Reshaping a nanobody against the sulfurtransferase TusA

The target is the sulfurtransferase TusA, with this sequence: MKKIFEKKRNILDLRGLYCPDVVSSLRKTMRNIKNGDIILVISDDISIKQDIQYFCNFMGHNILDYHDKYIPFRYLLKRGSSTIT

The binder is a 125-residue nanobody (VHH), which starts as: QVQLVESGGGVVQTGDSLMLSCTVSGHTSSINILGWFRQTPRKQREFVAAILVSFDIEIYGNSVKGRFTVSRDNAKNMVYLRMNSLKPEDTAVYFCAVNTEEDSWSLEPEDLSYWGQGTQVTVSS

In silico complex, binder last:
């Protein structure tokens, strides 16, 4: 039994993607999780922070936290109750 | 309720390799981060490397990227740090640490929940 290391969470891996593929991936992923679900988004590209900020603001999702000091960069998002698809 | 014990420290020469181990025991519903940190006298603890547990993603500090490798053995509840191409600047006490807060992925030392007692690594020139 390896219970200490076995917890799973939602993740979106954006490493190697460029805009507009970043936004398309965000939209598809957030549509496929439930309202209030939390997802970790990762990237090696600092420039996607602005894309994530705009996307979450437009779609009504929350950025709970981010860590952009070390690669991969990490953004913790919470799905809102948006009706925009 | 988590105990961490480091081992494998010692004195080595510049250019040598060394592997540290950390045994993780106790009871928790989750661990988000398995991390290695180091501290020299008169300095704050410095991030070295970590694993984001749920994602198996490795993160490295800038000064060790390409030289150090973090890994784990789930069957043994062990975390490892393989250190290659060691330099005198790598001399420090190395700590393993974990974060068990559900929504935290911070690598800042003040945000880590549990710490080991540390193991000394000394790299001679």
């Amino acid at each position: 039994m390896k219970k200490i290391f076995e917890k799973k969470r939602n993740i979106l891996d954006l490493r190697g993607l460029y805009c507009p593929d970043v936004v398309s991936s965000l939209r598809k992923t957030m549509r496929n999780i439930k309202n209030g679900d939390i997802i970790l988004v990762i990237s090696d590209d600092i420039s996607i922070k602005q894309d994530i900020q705009y996307f979450c603001n437009f779609m009504g999702h929350n950025i709970l936290d981010y860590h952009d000091k070390y690669i991969p960069f990490r953004y913790l998002l919470k799905r809102g109750s948006s009706t925009i698809t | 309720q988590v105990q961490l014990v480091e081992s494998g420290g010692g004195v080595v020469q510049t250019g040598d390799s060394l592997m540290l181990s950390c045994t993780v025991s106790g009871h928790t519903s989750s661990i988000n981060i398995l991390g290695w940190f180091r501290q020299t006298p008169r300095k704050q603890r410095e991030f070295v490397a970590a694993i984001l547990v749920s994602f198996d993603i490795e993160i490295y500090g800038n000064s060790v990227k390409g030289r150090f490798t973090v890994s784990r053995d789930n069957a043994k509840n062990m975390v490892y740090l393989r250190m290659n191409s060691l330099k005198p600047e790598d001399t420090a006490v190395y700590f393993c640490a974990v974060n068990t807060e559900e929504d935290s992925w911070s690598l800042e030392p003040e945000d880590l929940s549990y710490w080991g007692q540390g193991t000394q690594v000394t790299v001679s020139s």

All structures here are computed, so every effect on binding is a prediction and not a measurement. Residues are numbered sequentially along each chain, without an antibody numbering scheme.

In the starting design, CDR2 lies across a partly hydrophobic surface. Binder F55 rests on target R9, N10, I11 and L40, while binder I57 and I59 together cover target I42, P72 and R74. In CDR3, W105 meets target L40 and L76, the S106 backbone hydrogen-bonds to target H67, and E102 and E108 form salt bridges with target R9 and K69, respectively. CDR1 and nearby framework residues gather around target I4, F5 and K7, and framework F47 touches target Y70.

Every substitution is in the binder. Each design is made from and compared with the baseline, the best design so far.

Design 1. The F55->Y variant is predicted to bind about as well as the baseline. With a hydroxyl added, this CDR2 ring keeps target R9 and L40 but leaves N10 and I11. The pose shifts, and binder S54 trades its hydrogen bond to target K7 for one to R9. Either aromatic residue seems acceptable here, and the baseline stays.

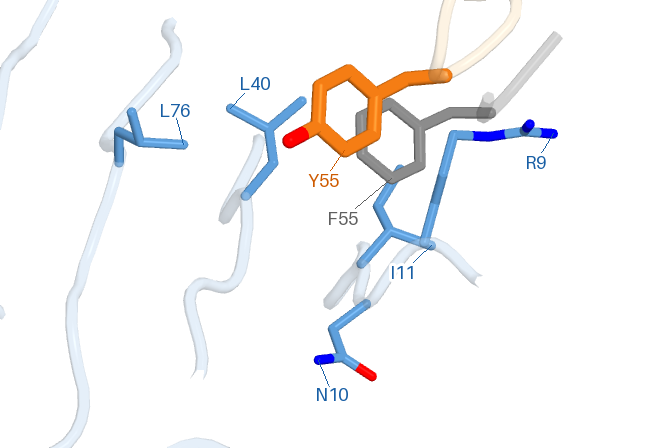
F55->Y near target R9, N10, I11 and L40, with the old side chain in gray, the new one in orange and target residues in blue. These views use one predicted model apiece and draw its polar contacts as dashes; the text counts only contacts that most of the models share.

Design 2. With L34->M and S106->D, predicted binding is preserved. In CDR1, methionine lies against target F5 as leucine did. In CDR3, D106 still touches target H67 but lacks the backbone hydrogen bond that S106 made. That loss, along with some CDR2 packing, appears to cost little overall. Neither substitution is kept.

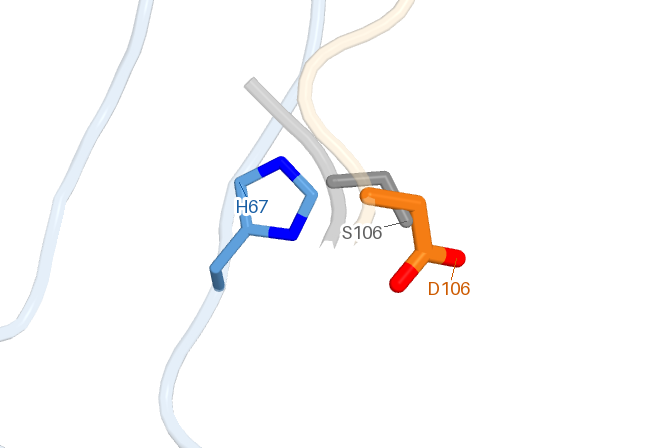
S106->D beside target H67.

Design 3. Should I57->S be made, recognition of the target is expected to deteriorate. The CDR2 isoleucine covers target I42 and P72, both nonpolar, and a small polar serine probably cannot fill that space. The variant cannot be placed on the target with confidence, so its contacts are unknown. I57 stays.

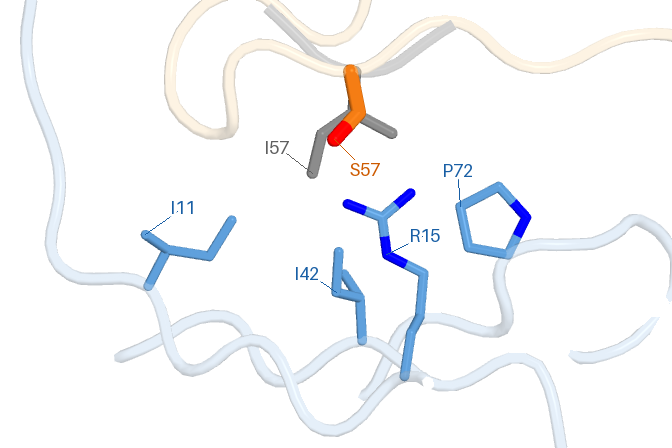
I57->S, laid onto the earlier design's pose, near target I11, I42 and P72.

Design 4. Pairing F55->Y with W105->I is favorable for predicted binding. Y55 now touches the same target residues that F55 did. At position 105, tryptophan lay on target L40 and L76, whereas isoleucine keeps L40 and reaches D65 and H67. A compact, branched side chain may settle more closely against these strands than a broad ring. Because F55->Y alone changed little, W105->I is the likelier cause, though the two could cooperate. Both enter the baseline.

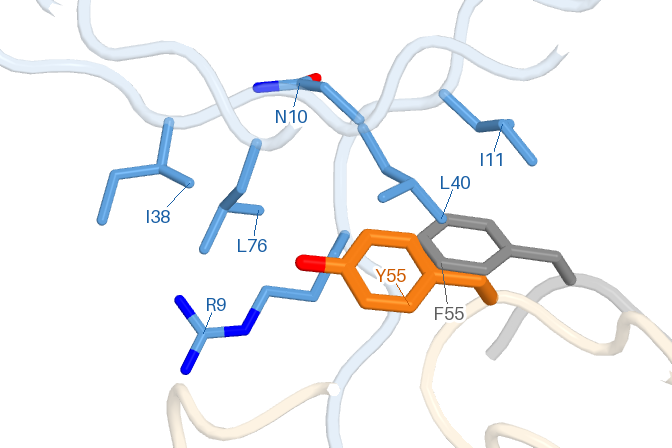
F55->Y among target R9, N10, I11 and L40.

Design 5. L107->V improves predicted binding. The CDR3 leucine only grazed target Y70 and R74, while the shorter valine sits against the Y70 ring. Binder I105 gains a backbone hydrogen bond to target R74, and binder I57 picks up target I11, although some other CDR2 contacts lapse. The smaller side chain plausibly lets the loop seat better. V107 is carried forward.

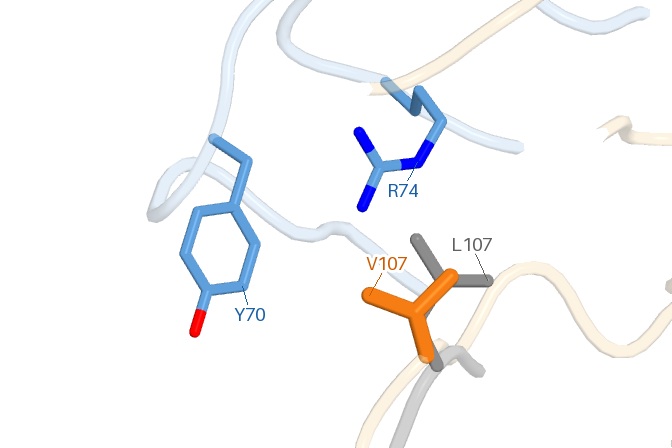
L107->V near target Y70 and R74.

Design 6. S54->R probably makes no difference to binding in the model. Serine at this CDR2 position touches target R9. Arginine keeps that contact and adds a salt bridge with target E6, but it also brings a positive charge close to R9. Attraction and repulsion may cancel, and the baseline is unchanged.

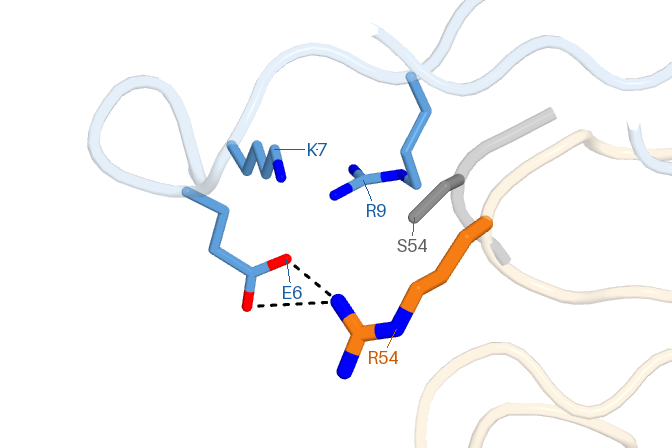
S54->R near target E6, K7 and R9.

Design 7. The variant with T28->G and L52->Q is predicted to bind about equally well. Position 28 in CDR1 has no lasting contact with the target in either form. In CDR2, leucine only brushed target L40 and R74, and glutamine holds on to neither, so little is given up. Binder Y60 gains a backbone hydrogen bond with target I71, without evident benefit. Neither change is adopted.

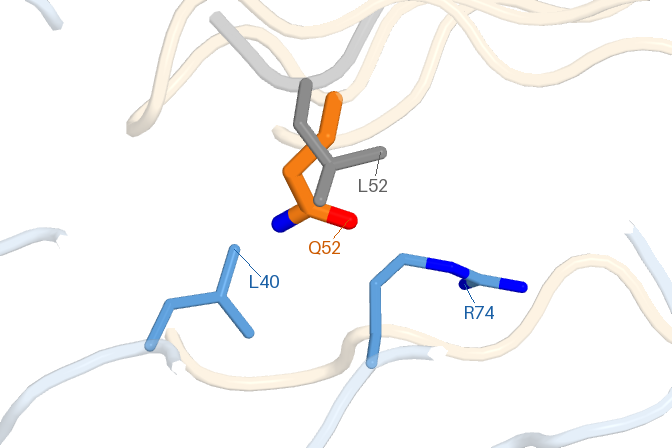
L52->Q near target L40 and R74.

Design 8. In the mutant with V53->I and S54->A, modeled binding is preserved. At position 53, valine had no stable contact, and isoleucine just reaches target F5. A54 keeps serine's contact with target R9, adds K7 and forms a backbone hydrogen bond with R9, which needs no serine hydroxyl. This stretch of CDR2 appears tolerant, and the baseline stays.

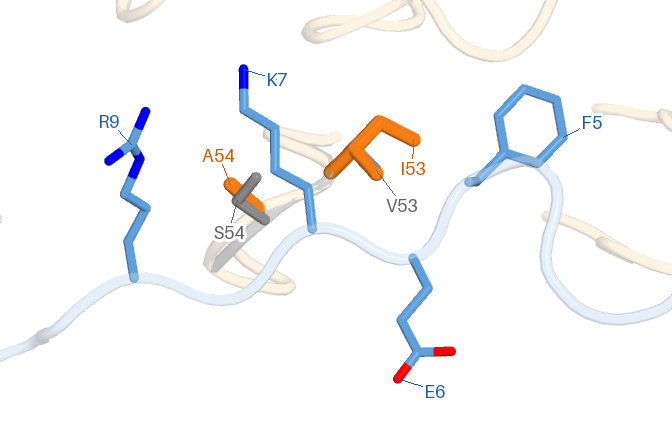
V53->I and S54->A near target F5, K7 and R9.

Design 9. If S54->Y and I57->N are made together, recognition is predicted to deteriorate. Y54 still touches target R9 and hydrogen-bonds to its backbone. N57 retains target I11 but loses I42 and P72, nonpolar partners poorly suited to an amide. The effects are not separated, but design 3 and the tolerance seen at position 54 point toward the loss of isoleucine. Both are discarded.

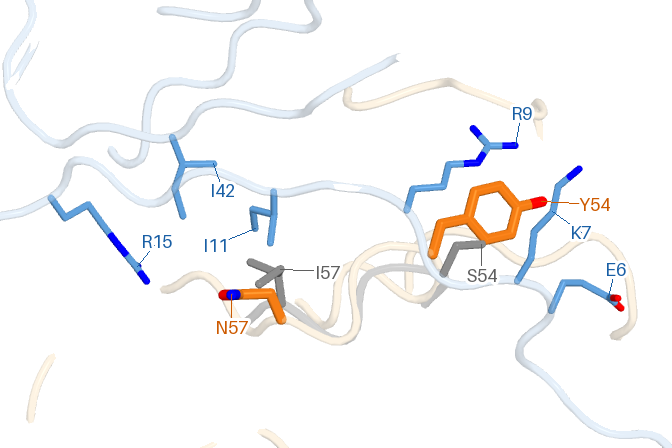
S54->Y and I57->N near target R9, I11 and I42, with the old binder laid onto the new pose.

Design 10. S106->F is strongly unfavorable for predicted binding. Serine made only glancing contact with target H67, while phenylalanine presses on both D65 and H67. Neighboring binder I105 loses target L40 and picks up Y66. The large ring may pull the loop away from its hydrophobic footing, so added contact at one position can be a poor trade. S106 stays.

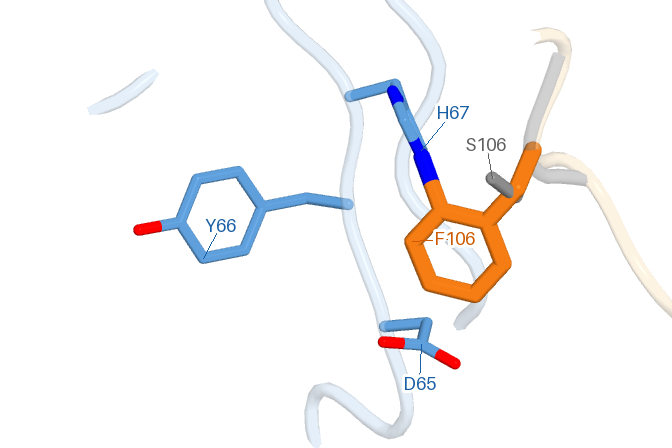
S106->F near target D65, Y66 and H67.

Design 11. I31->F has no appreciable effect on predicted binding. By now this CDR1 isoleucine has no persistent contact with the target. Phenylalanine reaches target I4, while binder I57 loses target I11. Extra packing near the target's N-terminus seems to offer no net gain, and I31 is retained.

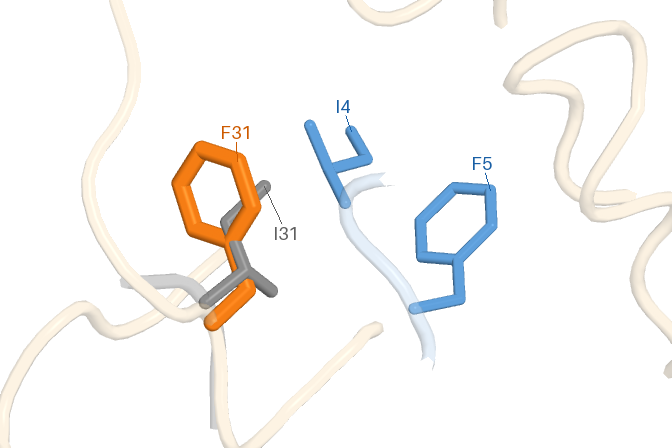
I31->F near target I4 and F5.

Design 12. Together, D103->R and L112->M probably improve binding, according to the model. Both lie in CDR3, and position 112 has no steady hold on the target before or after. D103 formed a salt bridge with target R9, whereas R103 sits near that like charge and lies against target I38. Arginine's long aliphatic stem may gain more on I38 than the charge reversal costs, although this pair alone cannot assign the credit. Both join the baseline.

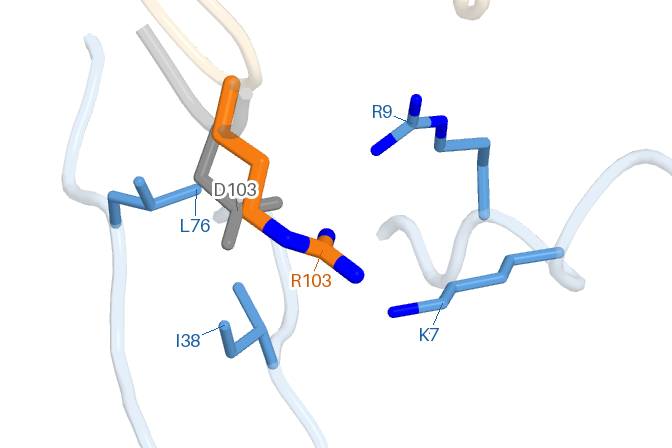
D103->R near target R9 and I38.

Design 13. The S113->K variant is expected to bind much as the baseline does. Neither side chain at this CDR3 position engages the target, so the added positive charge apparently finds no partner. The baseline keeps serine.

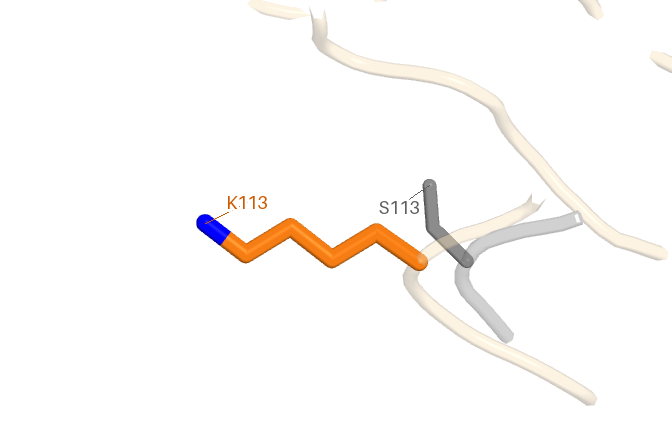
S113->K, with no target residue close enough to be drawn.

Design 14. With L52->E and I105->L, predicted binding is greatly diminished. Position 52 trades packing on target R74 for a salt bridge with target R9. I105 touched target L40, D65, H67 and R74 and made a backbone hydrogen bond to R74, but L105 keeps only H67. As leucine and isoleucine are the same size, the branching point may matter, though the new charge at position 52 could also be responsible. Neither is kept.

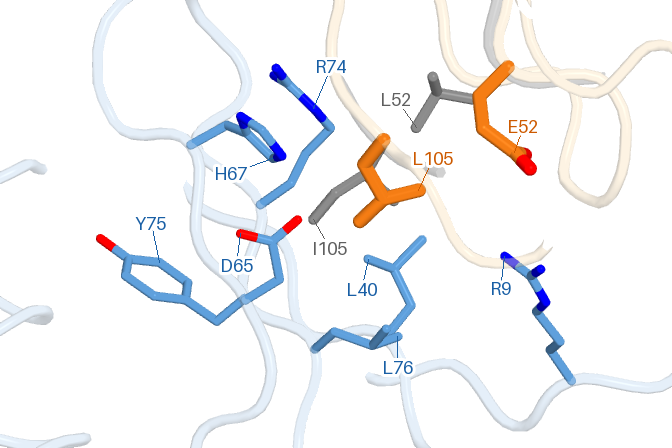
L52->E and I105->L near target R9, L40, D65, H67 and R74.

Design 15. Should R103->D be made, recognition is expected to worsen. This reversal restores the salt bridge with target R9 and gives up target I38. Since binder M112 remains, the comparison isolates position 103 and supports arginine as a source of the gain in design 12. An exposed salt bridge competes with water and may be worth less than nonpolar packing. R103 stays.

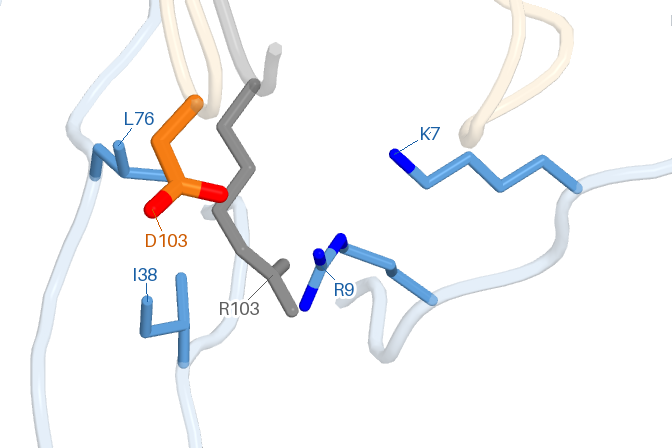
R103->D near target R9 and I38.

Design 16. Combining I59->D with R103->Y is highly unfavorable in the prediction. In CDR2, D59 keeps isoleucine's contact with target R74, adds a salt bridge to it and hydrogen-bonds to target Y70. Y103 keeps target I38 and adds L64. Meanwhile, binder I57 loses target I11 and P72, and binder I105 shifts off target H67. Disturbing those positions may outweigh the new bonds, but neither substitution can be singled out. The baseline stands.

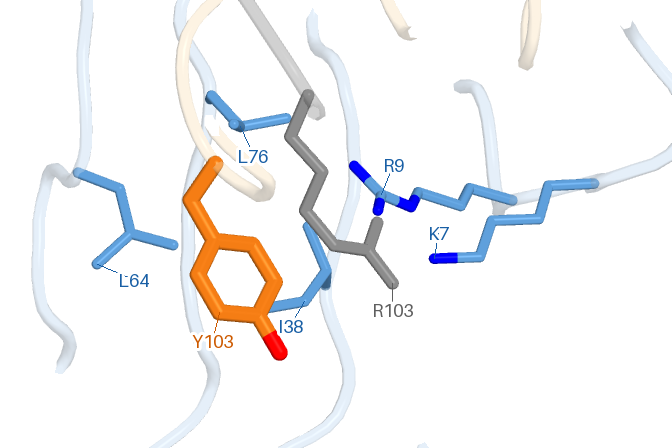
R103->Y near target R9, I38 and L64.

Design 17. I105->W sharply weakens predicted binding. The restored tryptophan touches only target L76, giving up L40, D65, H67 and R74, including the backbone hydrogen bond. This single substitution supports the reading of design 4: isoleucine appears to fit these strands much better than the bulkier ring. I105 is retained.

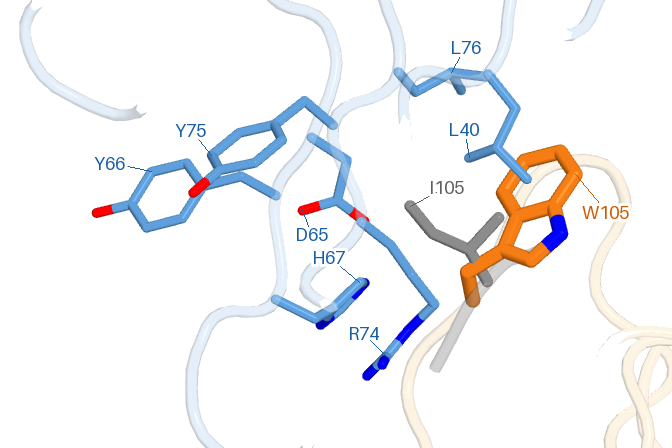
I105->W near target L40, D65, H67, R74 and L76.

Design 18. I105->T with S106->P probably impairs binding in the model. Threonine branches as isoleucine does, keeps the backbone hydrogen bond to target R74 and adds a hydrogen bond to target H67, but the packing on L40, D65 and R74 disappears. P106 touches H67 as serine did. Lost nonpolar surface, a stiffer loop or both could explain the decline. Neither substitution is adopted.

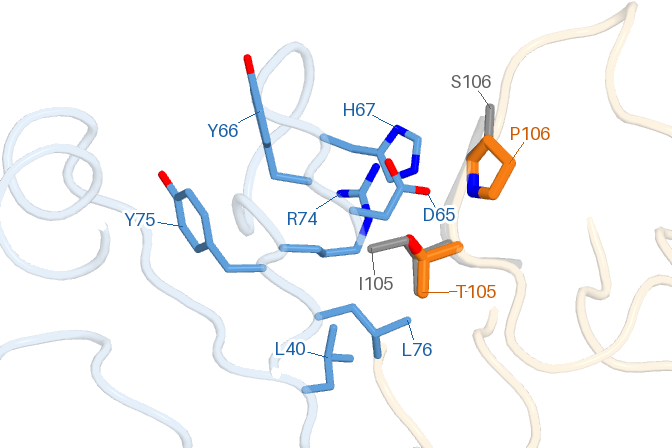
I105->T and S106->P near target L40, D65, H67 and R74.

The best design overall is design 12, which carries F55->Y, D103->R, W105->I, L107->V and L112->M. It is predicted to bind far better than the start, with moderate confidence in the modeled interface. Its sequence is: QVQLVESGGGVVQTGDSLMLSCTVSGHTSSINILGWFRQTPRKQREFVAAILVSYDIEIYGNSVKGRFTVSRDNAKNMVYLRMNSLKPEDTAVYFCAVNTEERSISVEPEDMSYWGQGTQVTVSS

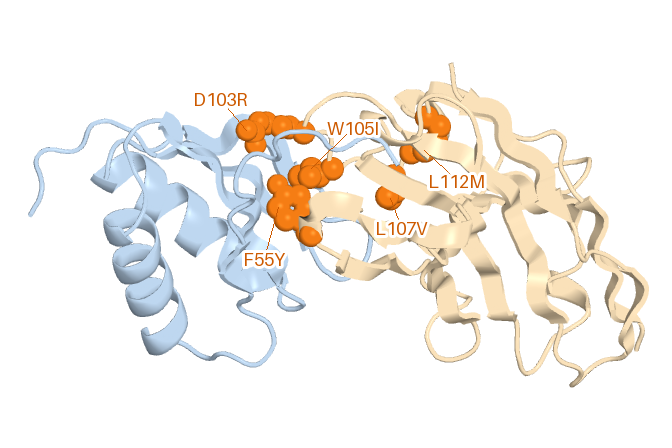
The whole final complex, with the target in pale blue, the binder in pale orange and side chains that differ from the start as orange spheres.

For this target, the predictions favor an interface carried by CDR2 and CDR3, with closely fitted nonpolar side chains. Isoleucine at binder position 105 spans target L40, D65, H67 and R74, and isoleucine at 57 covers target I11, I42 and P72. Position 55 takes either phenylalanine or tyrosine against target R9 and L40, valine at 107 suits target Y70, and arginine at 103 is preferred to aspartate beside target I38. Binder F47, L52, I59 and the salt bridge from E108 to target K69 complete the interface, though none is tested alone.

The predictions argue against small polar residues at binder position 57, tryptophan at 105 and a large ring at 106. Leucine or threonine at 105 and acidic residues at 52 or 59 are also suspect, although they appear only in paired changes. Extra contacts near the target's N-terminus bring no clear gain, and a new salt bridge is a poor bet when it comes at the expense of existing packing.